Interviewer: The target is ethanolamine utilization protein EutP from Peptococcus niger.

Target sequence: MKRRVMIIGPEGSGKSYLAHLLEGSEAPLGKRQDPIYGSCTIDVPAAYLEHRWMAHHLIAMAQNQAACLVLLADADRNRQVYSHGFAKLFSCPTYGVVNLKDHEGKNTGFGRAQLVEAGVDKIFVVDFTVGESMQVFLDAIREAVREG

Starting binder: MSEEEEERALPREFEREHRQIFLNEVYEEFGLSEEEQREVERRFREMLKGVRHILQFLQVMLELYKEVERRKAA

Modelled complex:
Amino acid sequence: MKRRVMIIGPEGSGKSYLAHLLEGSEAPLGKRQDPIYGSCTIDVPAAYLEHRWMAHHLIAMAQNQAACLVLLADADRNRQVYSHGFAKLFSCPTYGVVNLKDHEGKNTGFGRAQLVEAGVDKIFVVDFTVGESMQVFLDAIREAVREG
Amino acid sequence: MSEEEEERALPREFEREHRQIFLNEVYEEFGLSEEEQREVERRFREMLKGVRHILQFLQVMLELYKEVERRKAA
């Protein structure tokens, strides 16, 4: 059974861009027409988290289908998305990611604090448009998928 | 069945267990009568026709929840 990278993130956090990057694909439109599942990713809208009863089902889905969980947080907006301890409910590796949307001096404090509060295993601050910034994060994902 | 479809498939045990958990949440949150519960369960079963993946199943749950929420708010 092949497990996927499960990605949760609010609108504008770079969720679809990350999914495209991980799929390693030039197939942008087909993937958007089936946003739920890619060949190696599962793309979950953060809006699901607005409903407390949904968390139980998401955790069970991850147990069945996820090699790791990626939680995206904004670098440029102070938006509370994840509840305290949310990531600790998952048994797979959990990674918090703050995506720098430009190269200059973003204040990542709120996003990082939110991911710490959610309880992720590791936090990465990266710029999805700068491949060098992604290397350690991508290695962690690749290792989780290999083992998982 | 393709390898990809098999990996995405909605396991029967998952569907059975999570359907009841979800429906109970809806019944309790909105205070549904027995008649309303039967209608919601029938509607849910109808909406699940053609669902093949766990995430699709969760999406249908959310859609049903919103339908009941709107009806009770009216």

Designer: All structures and binding effects here are model predictions, so experiments might show something different.

Interviewer: True or false: a binder with G50N and K66E would outperform the starting design.

Designer: False, it is predicted to do far worse. Binder G50 has no steady target contact and K66 only grazes target H51, yet the variant has no reliable bound structure. Those contacts don't explain the loss.

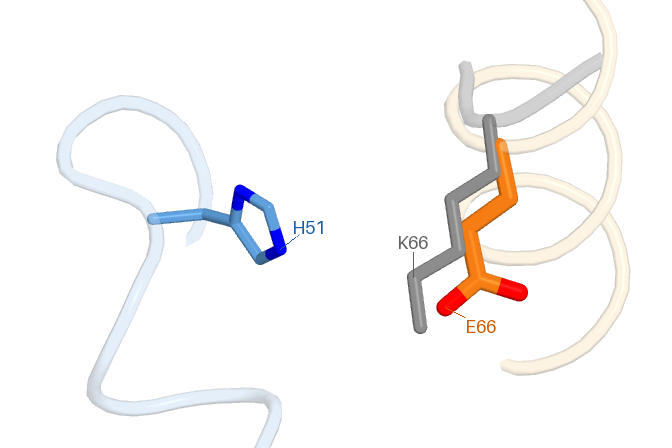
K66E near target H51, with the old side chain gray, the new one orange and target residues blue. Dashes in these pictures mark polar contacts in a single prediction; the text goes by what most predictions agree on, which may be fewer bonds.

Interviewer: What do L10Q and H53N do to the starting design's complex formation?

Designer: They are predicted to disfavour it. The binder's new Q10, in a loop, hydrogen-bonds to target Q65, but N53 gives up histidine's packing against target Y37. Binder R8 also leaves that tyrosine, and binder I54 leaves target N64.

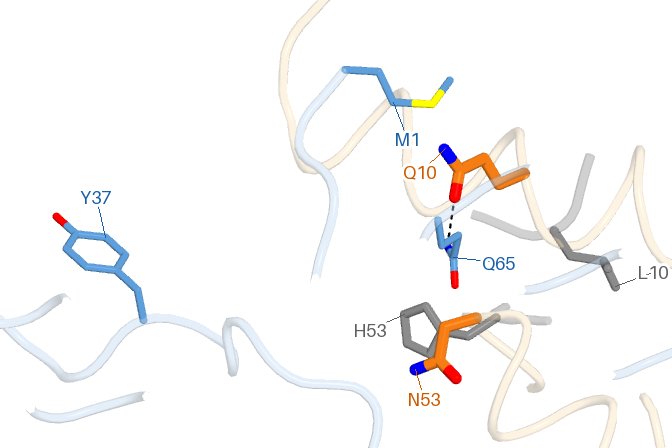
H53N and L10Q with target M1, Y37 and Q65.

Interviewer: Is the E25D and L62Y variant worth synthesizing for tighter binding?

Designer: No, predicted binding is much worse, with no dependable placement. Binder E25 and L62 both rest against target W53, and the leucine also meets target Y48 and H51. Tyrosine may crowd that aromatic cluster, or aspartate may fall short of it.

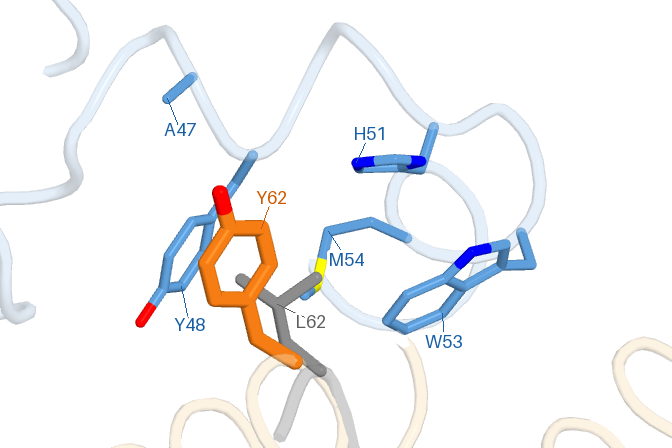
L62Y among target Y48, H51, W53 and M54.

Interviewer: Would E7D with L62E be a step backward?

Designer: Yes, a large one, with no convincing complex predicted. Shortening binder E7 could disturb its salt bridge to target R4, while E62 would put a charge where leucine meets the target's aromatic rings. The starting design remains the current lead.

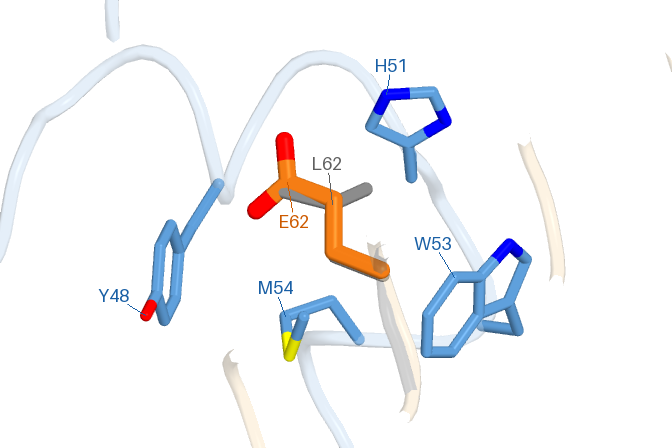
L62E overlaid on the earlier pose, with target Y48, H51, W53 and M54.

Interviewer: Are E25Y and L55I likely to hurt the interaction?

Designer: No, they are predicted to help greatly, and this becomes the current lead. On binder helix 1, Y25 keeps the contact with target W53, where a ring plausibly fits better than a carboxylate. On helix 3, I55 keeps target Y37 and M61 but trades I36 and Y48 for P35 and I42, perhaps because it branches nearer the backbone. Either substitution could carry the gain.

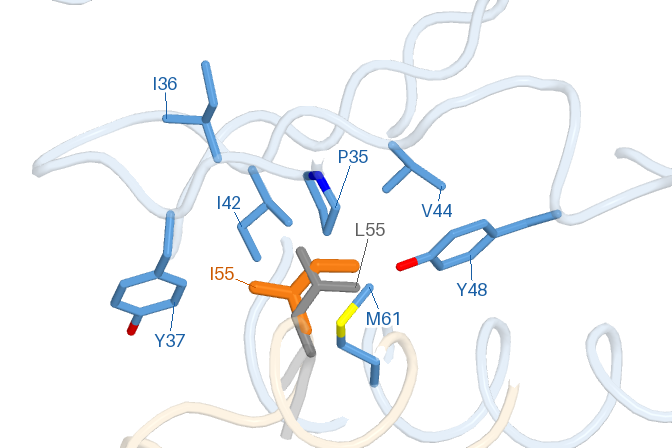
L55I with target P35, I36, Y37, I42, Y48 and M61.

Interviewer: True or false: adding I54P and L62M would outperform the current lead.

Designer: False, it is expected to underperform badly. Binder I54 lies against target M61, N64 and Q65, and binder L62 against the aromatic cluster. No trustworthy structure emerges to show what replaces those contacts.

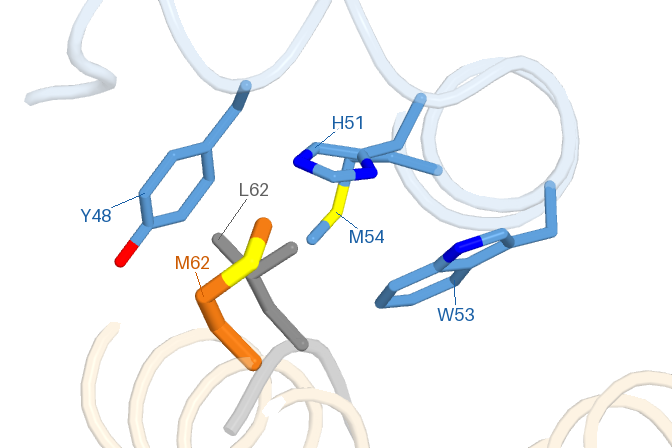
L62M beside target Y48, H51, W53 and M54.

Interviewer: Predict the effect of L10Q and L62M on complex formation.

Designer: It is predicted to be disfavoured. Binder Q10 gains a hydrogen bond to target Q65, and M62 extends to target M54. However, binder Q59 loses its hydrogen bond and packing with target Y48, and binder I21 leaves target H56, which may outweigh the gains.

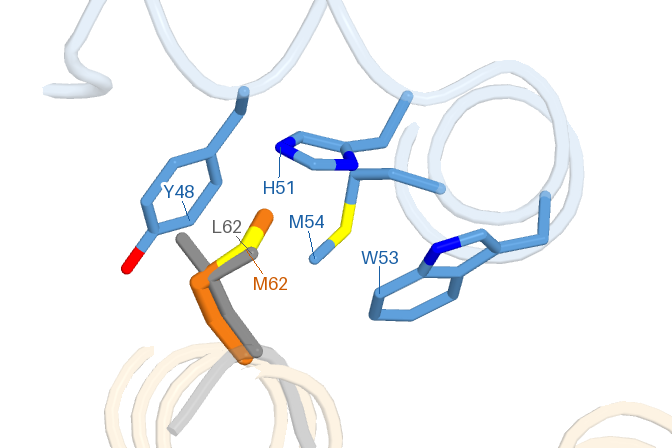
L62M with target Y48, H51, W53 and M54.

Interviewer: Is a variant with E7D, H53N and I55L worth making?

Designer: No, it is predicted to bind far worse. Binder D7 gains a backbone hydrogen bond to target Q65, and N53 retains target Y37. But L55 exchanges target P35 and I42 for I36, and binder I54 loses target N64, suggesting a poorer fit where helix 3 begins.

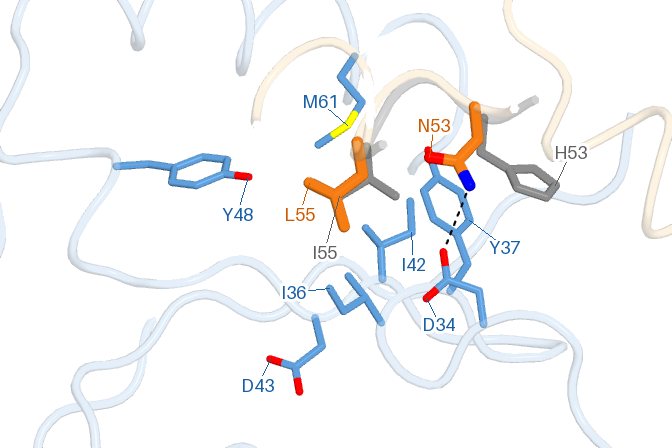
I55L and H53N with target I36, Y37, I42 and M61.

Interviewer: Would E7D, I55L and Q59H set the binder back?

Designer: Yes, modelled binding worsens. Although binder D7 reaches target K2 and Q65, L55 again loses target P35 and I42. Binder Q59 hydrogen-bonds to target Y48, whereas the less flexible histidine merely brushes it.

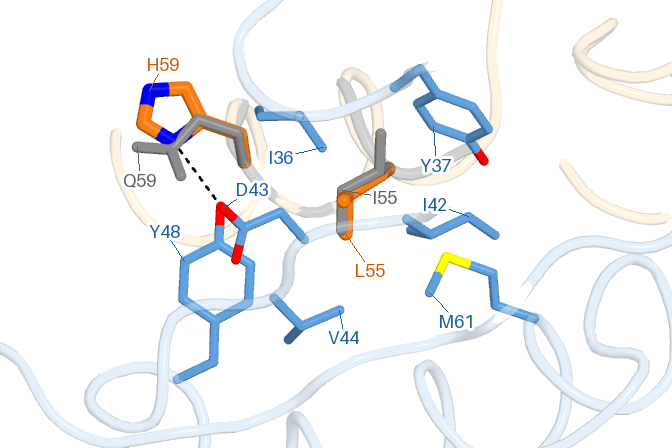
I55L and Q59H with target I36, Y37, I42 and Y48.

Interviewer: Are H53N and L62M likely to hurt?

Designer: Yes, severely, by prediction. Binder N53 still meets target Y37, but M62 lacks leucine's contact with target W53. Binder I54 also loses target N64, and I55 loses target I42 and M61, so the disturbance seems to spread along helix 3.

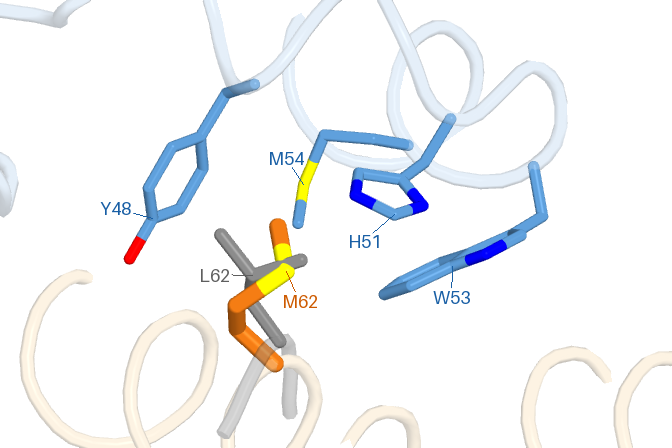
L62M near target Y48, H51, W53 and M54.

Interviewer: True or false: H53N, I55L and L62M together would beat the current lead.

Designer: False, they are predicted to fall far behind. The substituted positions keep their partners, but binder Q59 moves from target Y48 to D34. Binder I54 loses target N64, as in every H53N variant, hinting that the histidine helps position its neighbour.

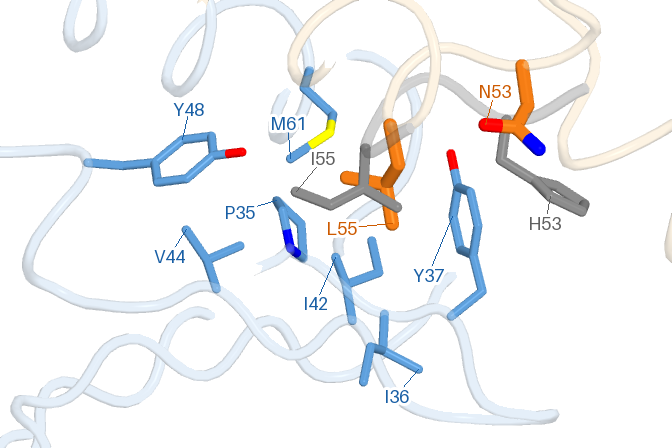
I55L and H53N with target P35, I36, Y37, I42 and M61.

Interviewer: How would H18Q, I54P and L62M affect complex formation?

Designer: It is predicted to be favoured, making this the current lead. Binder Q18 keeps the hydrogen bond to target H57 without histidine's packing, and M62 adds target M54. P54 keeps target M61 and swaps N64 and Q65 for R4 and I42, while binder loop residues L10 and P11 take up the vacated surface. Proline is often tolerated at the start of a helix. Since I54P with L62M fares badly without H18Q, the glutamine appears decisive in this combination, though its own contacts don't show why.

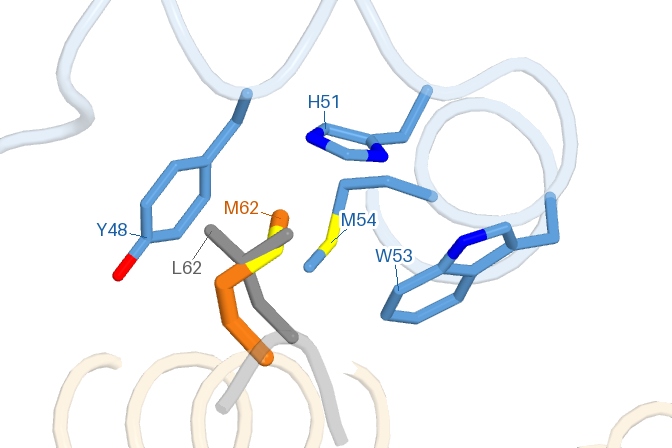
L62M against target Y48, H51, W53 and M54.

Interviewer: Is adding F14V and L58M worth a synthesis?

Designer: No, expected binding is much weaker. Binder F14 covers target A60, M61 and N64, while the small valine only skims N64. Binder M58 reaches more of the target than leucine does, adding Y48, H57 and L58, but that may be crowding or may simply fail to compensate for the missing ring.

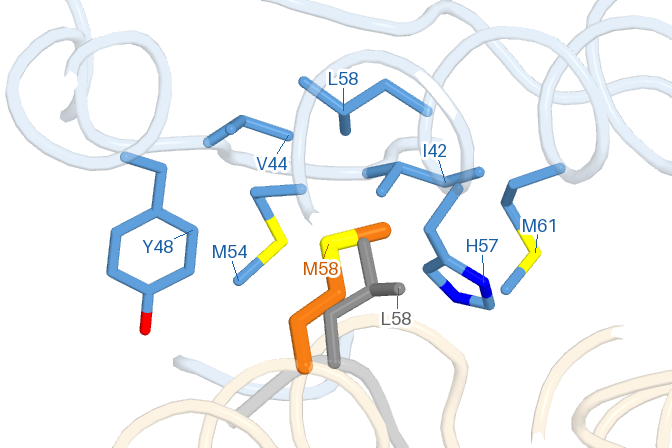
Binder L58M with target Y48, M54, H57, L58 and M61.

Interviewer: Would P11L and P54I be a step backward?

Designer: No, the prediction is more like standing still, so the current lead stays. Binder L11 loses proline's contact with target N64, and I54 trades target R4 and I42 for Q65. A salt bridge from binder E7 to target R4 may help offset the losses.

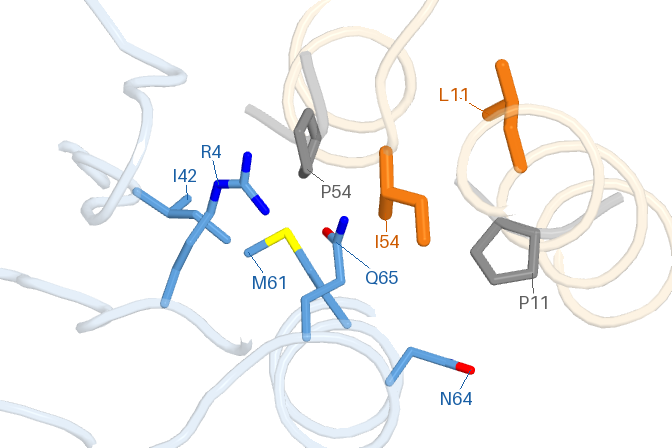
P54I and P11L with target R4, I42, M61, N64 and Q65.

Interviewer: Are Q18L, F22L and Y25D likely to harm the interaction?

Designer: Yes, the predicted harm is large, with no credible bound arrangement. Leucine cannot make binder Q18's hydrogen bond to target H57, and the other substitutions remove the rings that helix 1 lays against target W53. Any of these could contribute.

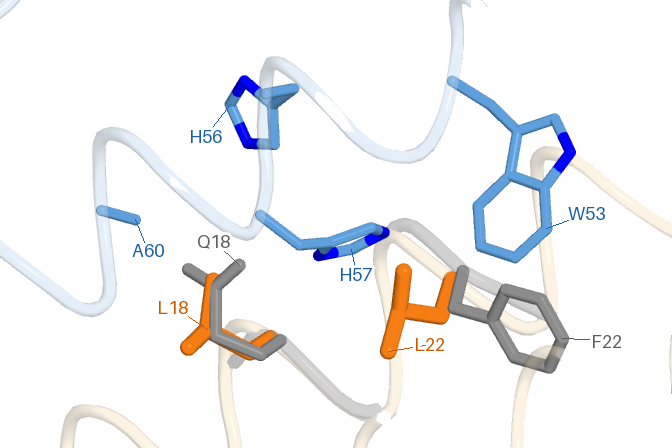
Q18L and F22L overlaid on the earlier pose, with target W53, H56, H57 and A60.

Interviewer: True or false: F14E with M61R would outperform the current lead.

Designer: False, it is predicted to do far worse, and its placement is uncertain. Binder F14 sits on target A60, M61 and N64, while the binder's own M61 sits on target W53 and H57. Burying charges in place of these nonpolar side chains is probably costly.

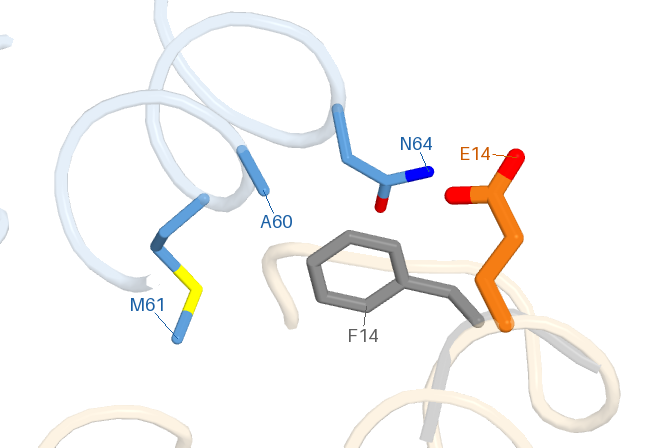
F14E overlaid on the earlier pose, with target A60, M61 and N64.

Interviewer: Predict what P11A and Q59H do to complex formation.

Designer: It is predicted to be strongly disfavoured. Binder H59 replaces glutamine's hydrogen bond to target Y37 with one to Y48. Binder A11 and F14 lose target N64, and binder L10 leaves target M61 and Q65, suggesting that the loop shifts without its rigid proline.

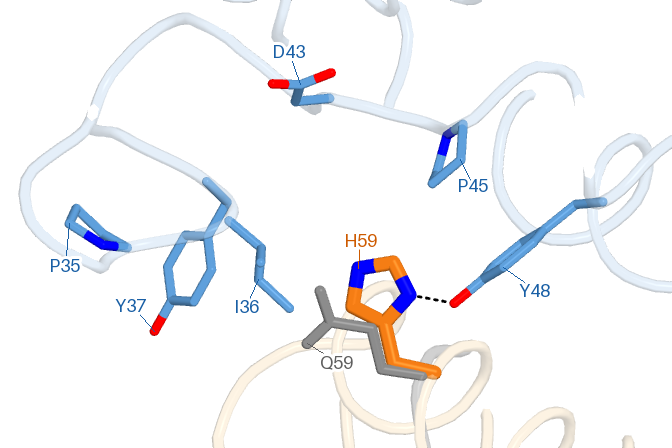
Q59H with target I36, Y37 and Y48.

Interviewer: Is the S2T, P11A and E35G variant worth synthesizing?

Designer: No, computed binding is far worse. Binder positions 2 and 35 have no steady target contact before or after, though glycine could destabilize helix 2. Binder L10, A11 and F14 lose the same contacts as in the previous variant, pointing toward P11A. Still, the variant with leucine there ties, so proline itself may not be essential.

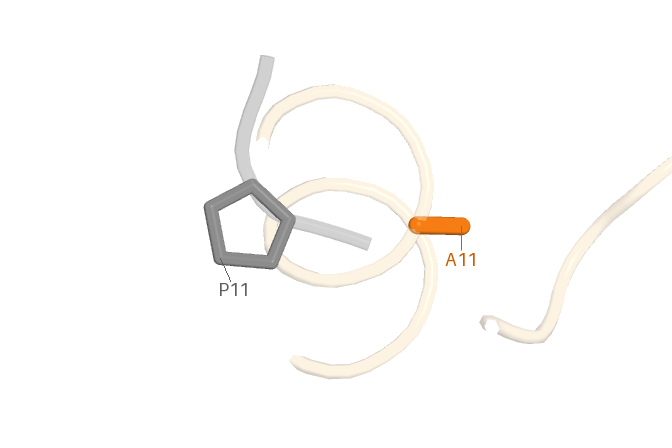
P11A, with the old binder overlaid on the new pose and no target residue close enough to draw.

Interviewer: Which design comes out best overall?

Designer: The one carrying H18Q, E25Y, I54P, L55I and L62M. It is predicted to bind far better than the start, with a confidently modelled interface.

Final binder: MSEEEEERALPREFEREQRQIFLNYVYEEFGLSEEEQREVERRFREMLKGVRHPIQFLQVMMELYKEVERRKAA

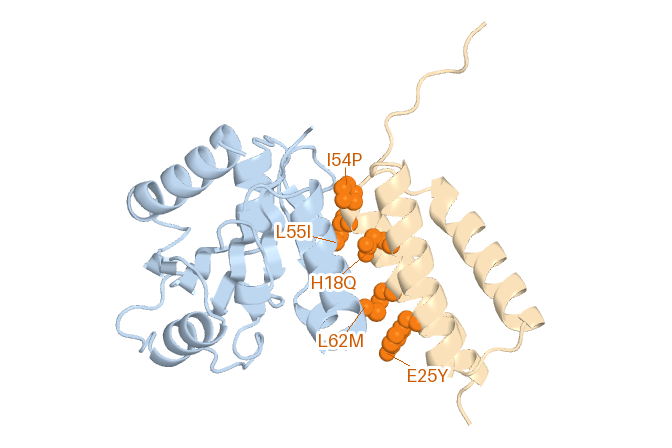
The final complex, with the target pale blue, the binder pale orange and side chains that differ from the start as orange spheres.

Interviewer: What does this target want from a binder?

Designer: The predictions favour aromatic and nonpolar side chains around target W53, supplied by binder F22, Y25, M61, M62 and Y65. They also favour covering target M61 with binder L10, F14, P54 and L58, and placing the branched binder I55 against target Y37 and I42. Hydrogen bonds complete the fit: binder Q18 to target H57, binder Q59 to target Y37, and binder H53 to the target backbone at G38 and T41.

On the binder, they argue against charges at 14, 61 and 62, aspartate at 25, smaller side chains at 14 and 22, alanine at 11, asparagine at 53 and histidine at 59. These preferences are inferred from combined substitutions, and as I54P with L62M shows, the same change can fare very differently depending on what accompanies it.